Engineer: How does a nanobody grip a largely helical surface where charged side chains lie among hydrophobic ones? The target is 7,8-dihydroneopterin aldolase from a Clostridiales bacterium.

Target sequence: MDKIVLKNMRFRSFSGVLSEEKAEGQNFVVTLTLELKEIPGCRTDKLSDTVDYGKVFAMTKEYVEHTSCDLIEYMAENIIIRIMRCFSLVERITCEIQKPTAPIDGDFDYMSVIIGRTRQELEPVL

Starting nanobody: EVQLVESGGGLVQAGGSLRLSCVASGITLGFDSLAWYRQPPGNERDWVATIFIDVTVEADSVKGRFTVSRDNAKNTLYLQMNSLEPEDTATYYCWDLDERIWGQGTLVTVSS

This is the structural model for those sequences.
């Protein structure tokens, strides 16, 4: 499988469980890994023969910045579904969402979720 | 009650244009994913185009020919279809991801 990676995209969102998170917002870091059987643009050198990662970035940005979720697991799942619906060449997506400030008493750099889904796993909702 | 109603389909010659509308009733169309799908005779539904807030994505087969848009004041999703080809013949449906509902469909027939 060939991979296209959008690494460490940074977006501001008002998602979260606490009222302070919803009021002030916070910065989320999103990494998407798109897996394809092959990328035809490798042979044709044509932009139309690959996944338009500019569109993938824009869709991710609009979802994260304009929706409010309680859980980053839910956010990751819905980003994956929306990308899968638009880019039929993609067989698997892995989405990592890092939340640098979490409402957890402790010393850590960040918490994250990593959600992976195949096209077959999502077929009922595509 | 919640409904999506497509209109604007019809018979058109190859190279022609049509504008489809999808009007929501009983709900306000969300700013999340709104999409057009089509079902050619005897085939499965195929995705055509999505508008997600201000981002549009089109299937390769219609890219450059079809444009999706919406008017939130009229609670309406649009599909502008230009340079129509016989393979565009299908029943066209709108889809709202958040409400998980389909419209009734509108038939587009493109003659050669």
């Amino acid at each position: 499988m060939d991979k296209i990676v959008l690494k460490n995209m940074r977006f501001r969102s008002f998602s979260g469980v606490l009222s302070e998170e919803k009021a002030e917002g916070q910065n989320f870091v999103v990494t998407l890994t798109l897996e394809l059987k092959e990328i035809p643009g490798c042979r044709t050198d044509k932009l139309s023969d690959t996944v338009d990662y500019g569109k993938v970035f824009a869709m991710t940005k609009e979802y994260v910045e304009h929706t409010s979720c309680d859980l980053i697991e839910y956010m990751a799942e819905n980003i994956i579904i929306r990308i899968m619906r638009c880019f039929s060449l993609v067989e698997r997506i892995t989405c990592e969402i890092q939340k640098p400030t979490a409402p957890i008493d402790g010393d850590f750099d960040y918490m994250s979720v990593i959600i992976g889904r195949t096209r077959q796993e999502l077929e009922p909702v595509l | 009650e919640v409904q999506l109603v497509e209109s604007g389909g019809g018979l058109v010659q190859a190279g022609g244009s049509l504008r489809l509308s999808c009007v929501a009733s009983g709900i306000t169309l969300g700013f999340d994913s709104l999409a057009w799908y089509r079902q050619p005779p005897g085939n499965e539904r195929d995705w055509v185009a999505t508008i997600f807030i201000d981002v549009t994505v089109e299937a390769d087969s219609v890219k450059g020919r079809f444009t999706v848009s919406r008017d939130n004041a009229k609670n309406t999703l649009y599909l502008q279809m230009n340079s129509l080809e016989p393979e565009d013949t299908a029943t066209y449906y709108c889809w709202d991801l958040d409400e998980r509902i389909w419209g009734q469909g509108t038939l587009v027939t493109v003659s050669s």

Analyst: It must cover the greasy patches without stranding charges, and the starting design has no reliable pose. All structures and binding changes here are model predictions, not observations. Numbering is sequential along each chain, not by antibody convention.

Engineer: What about swapping F52E/I53L/T56S in the binder's CDR2, with no known contacts to go on?

Analyst: That is computed to be strongly favorable and becomes the incumbent. Glu52 forms a salt bridge with target Arg82 and lies against Met59 and Cys86. Leu53 meets target Glu62, and Ser56 makes a backbone hydrogen bond to target Lys55. Charge pairing plausibly anchors the loop, though the swaps share the credit.

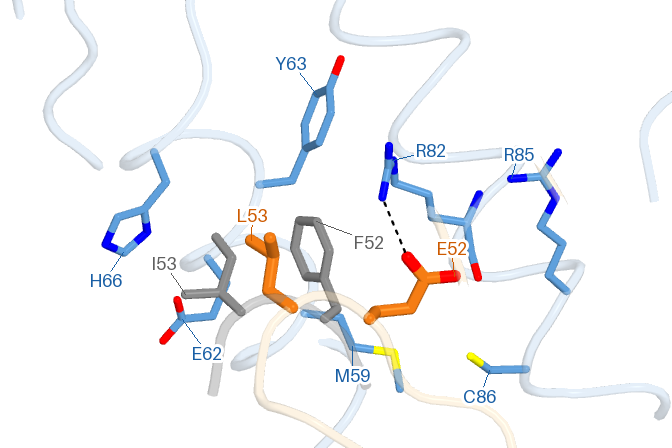
F52E and I53L near target Met59, Glu62 and Arg82, with old side chains gray, new ones orange and target residues blue. Each close-up shows one of several predicted models, with close polar atoms joined by dashes; the description keeps to bonds found in a majority of the models.

Engineer: And L97N/R100L in CDR3? Leu97 rests on target Arg85 with a backbone hydrogen bond, while Arg100 sits near that same positive charge.

Analyst: Expect it to hurt badly; no dependable pose remains. Losing Leu97's hydrophobic contact may outweigh any relief from repulsion.

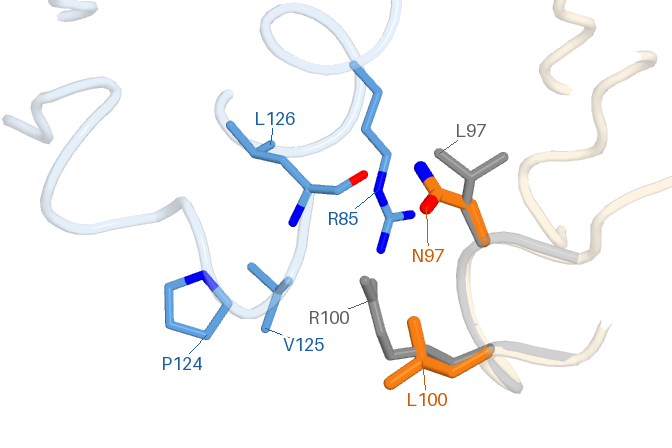
L97N and R100L overlaid on the earlier pose, near target Arg85 and Val125.

Engineer: L53I/V57P/R100K? Leu53 touches target Glu62, Val57 covers target Cys86 and Phe87, and Arg100 neighbors target Arg85.

Analyst: This variant is computed to be very unfavorable, with its placement uncertain. Proline may distort the backbone beside a hydrophobic patch.

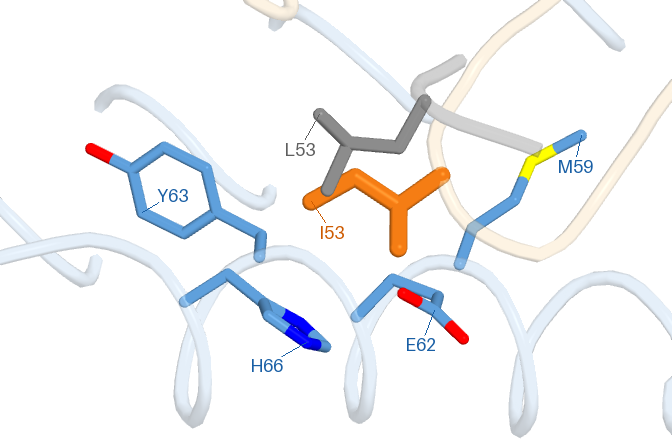
L53I overlaid on the earlier pose, near target Glu62 and Tyr63.

Engineer: Take F31T/T50F/E52D. In CDR1, Phe31 contacts target His66 and Thr67, with a backbone hydrogen bond to Arg82. Thr50 touches target Cys86, and Glu52 holds the salt bridge.

Analyst: Together they are expected to hurt greatly, leaving no trustworthy pose. A ring at position 50 could be too bulky, but no swap is isolated.

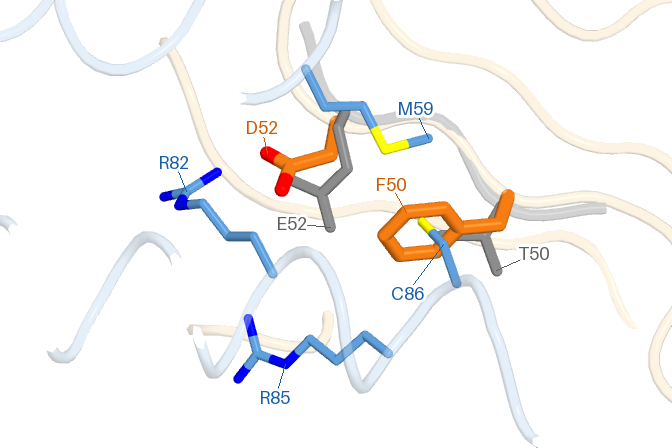
E52D and T50F overlaid on the earlier pose, near target Arg82 and Cys86.

Engineer: S33R/S56Q/V57A? Ser33 touches and hydrogen-bonds to target Arg85, Ser56 bonds to target Lys55, and Val57 covers target Cys86 and Phe87.

Analyst: The computed effect is sharply unfavorable, and the pose is unresolved. Arginine probably repels Arg85, while alanine offers less hydrophobic cover.

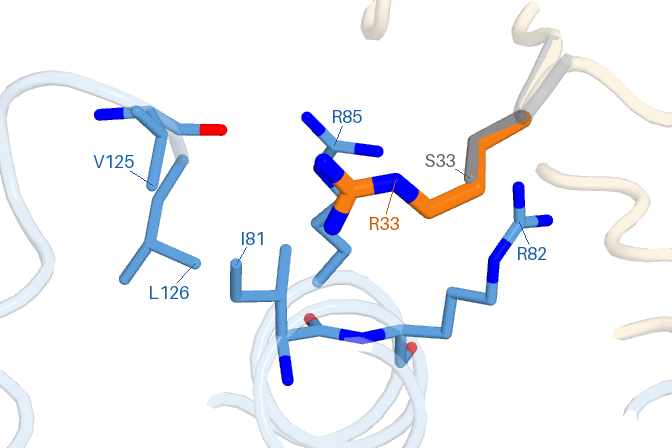
S33R overlaid on the earlier pose, near target Arg82 and Arg85.

Engineer: How about E52L/L53V/S56T, at the contacts with target Arg82, Glu62 and Lys55, respectively?

Analyst: It is expected to hurt severely, with no settled pose. Leucine cannot form the salt bridge, a likely part of the cost.

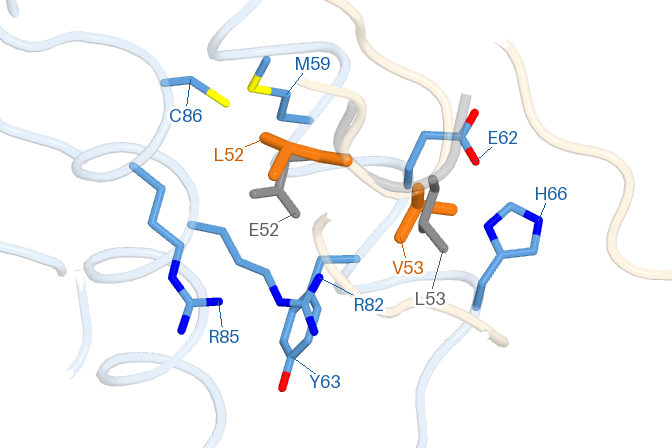
E52L and L53V overlaid on the earlier pose, near target Glu62 and Arg82.

Engineer: V55Y/S56W/V57Q? Val55 lies on target Ala58 and Met59, Ser56 bonds to target Lys55, and Val57 meets target Cys86 and Phe87.

Analyst: That computes as highly unfavorable, and the model cannot place the binder reliably. Two large rings may crowd the helix while glutamine brings polarity to a greasy patch.

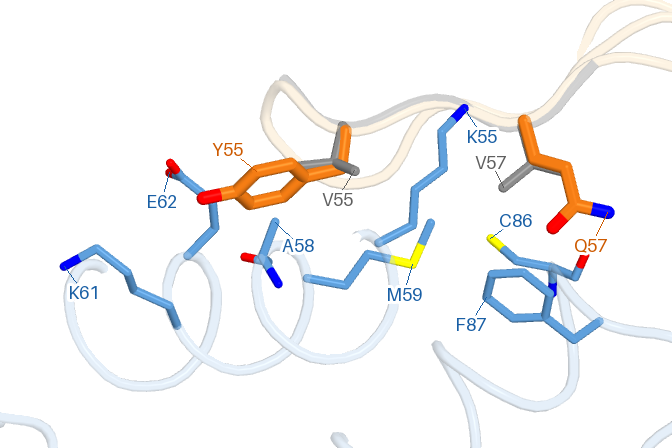
V55Y and V57Q overlaid on the earlier pose, near target Ala58, Met59 and Phe87.

Engineer: Consider G30K/D54Y. Gly30 has no lasting target contact, and Asp54 sits near target Glu62.

Analyst: The pair is expected to help and becomes the incumbent. Lys30 also makes no lasting contact, and Tyr54 only grazes Glu62. Removing repulsion between two acids is the likelier explanation.

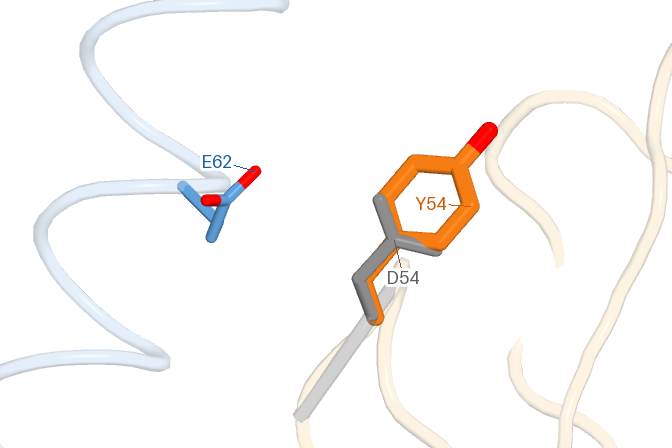
D54Y beside target Glu62.

Engineer: F31L/S33D? Phe31 contacts target His66, Thr67 and Arg82, and Ser33 bonds to target Arg85.

Analyst: It is computed to be very unfavorable, without a convincing pose. An acid near arginine looks attractive, so the contacts do not explain this.

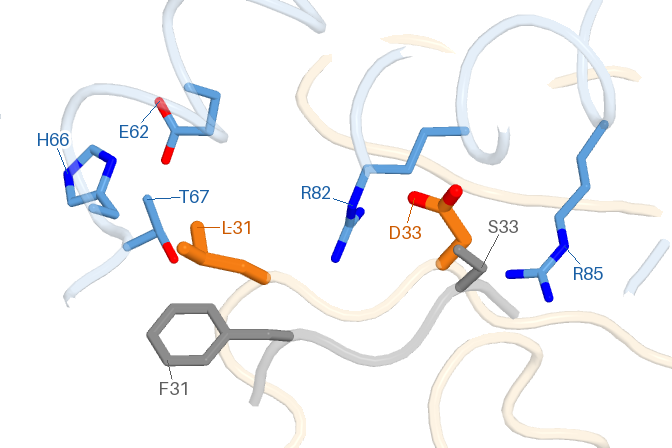
F31L and S33D near target His66, Arg82 and Arg85.

Engineer: T50R/S56Y/D98W? Thr50 touches target Cys86, Ser56 bonds to target Lys55, and Asp98 forms a salt bridge with target Arg85.

Analyst: These are expected to hurt a great deal, and the pose becomes doubtful. Removing an acid and adding a base probably suits this arginine-rich surface poorly.

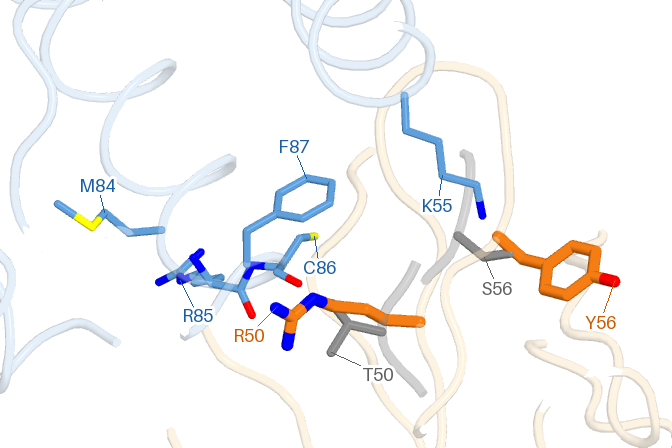
T50R and S56Y overlaid on the earlier pose, near target Lys55, Arg85 and Cys86.

Engineer: What of Y54D/S56T/R100K? Tyr54 brushes target Glu62, and Ser56 bonds to target Lys55. Arg100, near target Arg85, now hydrogen-bonds to the target's Pro124 backbone.

Analyst: The result is computed to be strongly unfavorable, although a pose survives. Thr56 keeps the bond, Lys100 switches to the backbone of target Leu126, and Asp54 again faces Glu62. The restored repulsion may contribute.

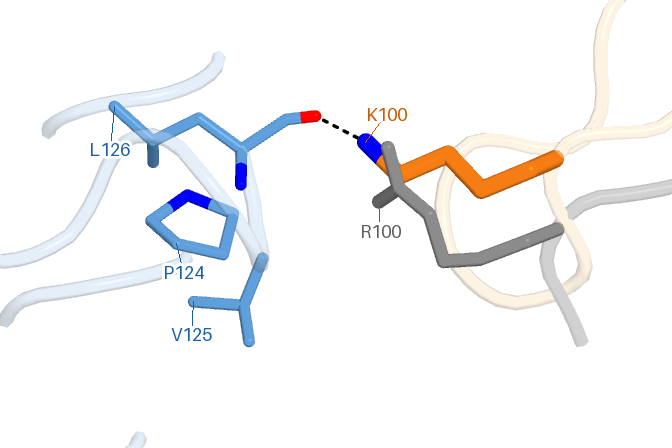
R100K near target Pro124, Val125 and Leu126.

Engineer: F31G/S33M? Phe31 has its contacts with target His66, Thr67 and Arg82, and Ser33 its bond to target Arg85.

Analyst: The computed effect is about neutral, so the incumbent stays. Gly31 keeps the backbone bond to Arg82, and Met33 lies along Arg82 and Arg85. Binder Leu53 gains His66 contact and a backbone bond to Glu62, while binder Glu52 leaves Cys86 and nears Glu62's like charge. The new contacts may offset the lost ring.

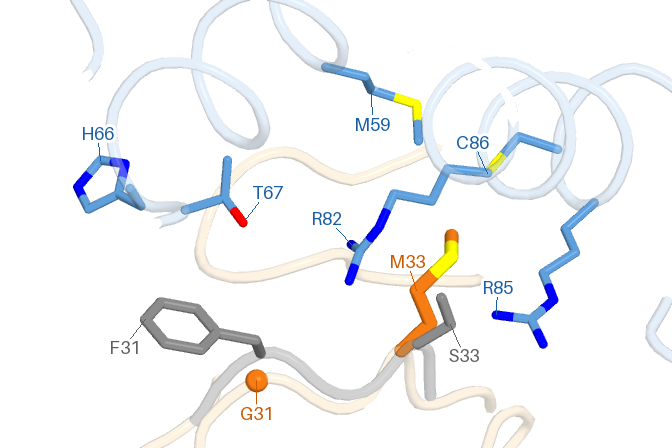
S33M and F31G near target His66, Arg82 and Arg85.

Engineer: Y54D/L97K? Tyr54 skims target Glu62, and Leu97 rests on target Arg85.

Analyst: Both together are expected to hurt heavily, with no secure pose. Each would plausibly put like charges side by side.

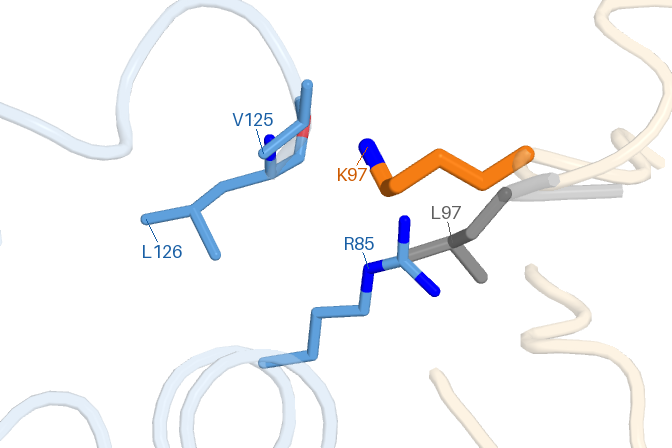
L97K near target Arg85 and Leu126.

Engineer: L53Y/V57A/R100T? The old residues meet the target at Glu62, at Cys86 and Phe87, and at the Pro124 backbone, respectively.

Analyst: This computes as deeply unfavorable and yields no clear pose. Alanine may underfill the patch, and threonine is probably too short for arginine's hydrogen bond.

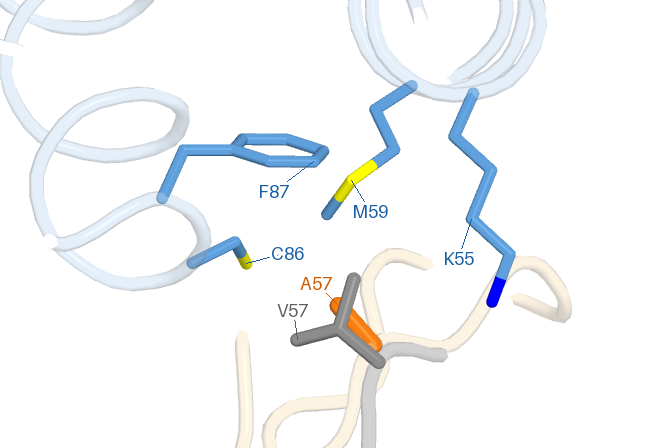
V57A near target Cys86 and Phe87.

Engineer: F31W/E58Q/D98Q? Phe31 touches target His66, Thr67 and Arg82, while Glu58 and Asp98 form salt bridges with target Lys55 and Arg85.

Analyst: It is expected to hurt substantially, and placement is unreliable. Amides cannot replace those charge pairs, which may explain the loss.

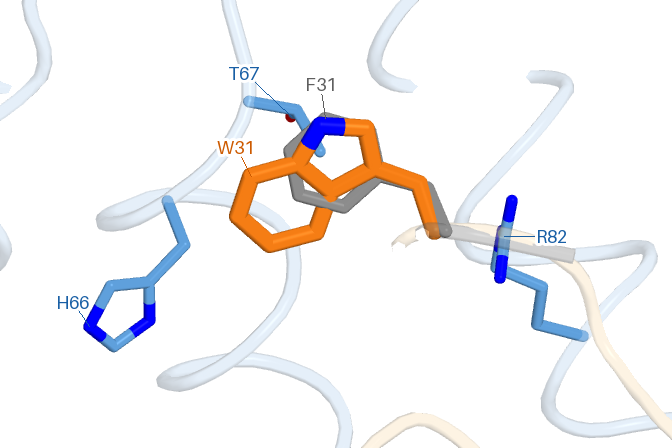
F31W near target His66, Thr67 and Arg82.

Engineer: T50I/E52D/L97F? Thr50 touches target Cys86; Glu52 contacts target Met59, Arg82 and Cys86; Leu97 lies on target Arg85.

Analyst: This is computed to be favorable and becomes the incumbent. Ile50 covers Cys86, which Asp52 gives up while keeping Met59 and the Arg82 salt bridge. Phe97 retains both Arg85 interactions and reaches target Leu126. Binder Leu53 gains target Tyr63, though binder Phe31 and Ser33 stop packing against His66 and Arg85, respectively. Better hydrophobic cover probably helps, and E52D's earlier setback evidently depended on the accompanying swaps.

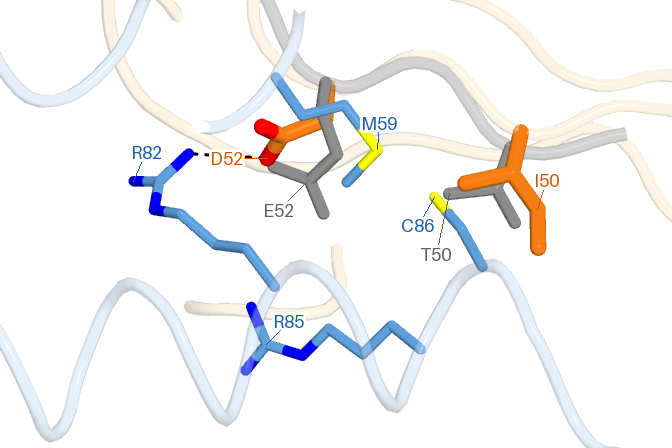
E52D and T50I near target Met59, Arg82 and Cys86.

Engineer: F31Y/F97D/R100I? Phe31 meets target Thr67 and Arg82, Phe97 covers target Arg85 and Leu126, and Arg100 bonds to target Pro124 and touches Val125.

Analyst: The variant is expected to hurt markedly, leaving no credible pose. It probably sacrifices both hydrophobic cover and a hydrogen bond at the target's tail.

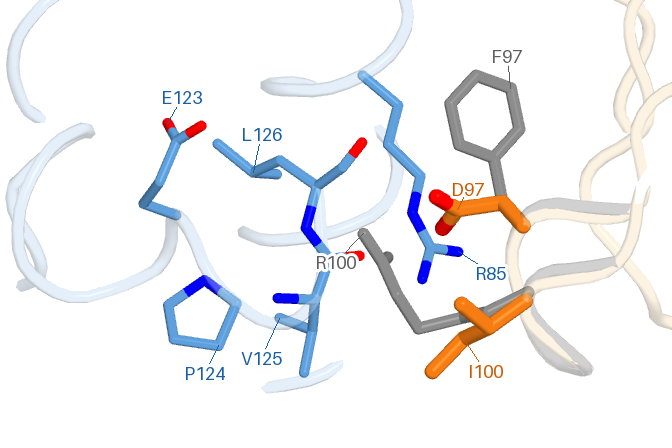
F97D and R100I overlaid on the earlier pose, near target Arg85, Pro124 and Leu126.

Engineer: Which design comes out best?

Analyst: The one carrying G30K/T50I/F52D/I53L/D54Y/T56S/L97F relative to the start. Its predicted binding is far better, with a confidently modelled interface.

Final sequence: EVQLVESGGGLVQAGGSLRLSCVASGITLKFDSLAWYRQPPGNERDWVAIIDLYVSVEADSVKGRFTVSRDNAKNTLYLQMNSLEPEDTATYYCWDFDERIWGQGTLVTVSS

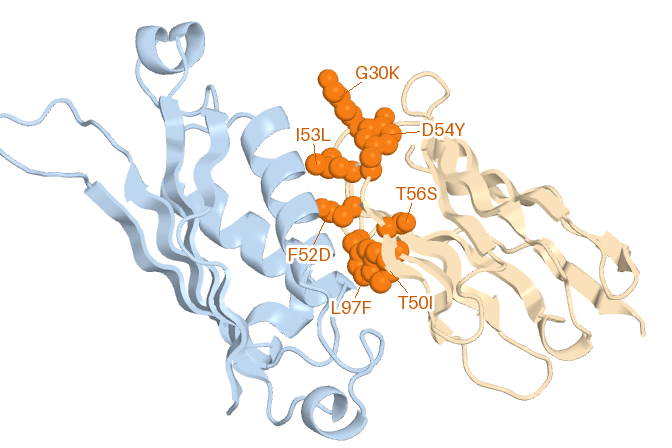
The final complex, with target pale blue, binder pale orange and side chains that differ from the start as orange spheres.

Engineer: So what does this target want?

Analyst: The predictions favor acids at binder positions 52 and 98, paired with target Arg82 and Arg85. They favor binder Ile50 and Val57 over the target's Cys86/Phe87 patch, Leu53 against Glu62 and Tyr63, and Val55 on Ala58 and Met59. Binder Phe97 and Arg100 hold the target's tail, while Phe31 and the small Ser56 supply backbone hydrogen bonds.

They disfavor an acid at binder position 54, bases at 33, 50 or 97, polar residues at 97, and bulk at 56. Because the swaps come in groups, these single-position preferences remain inferences.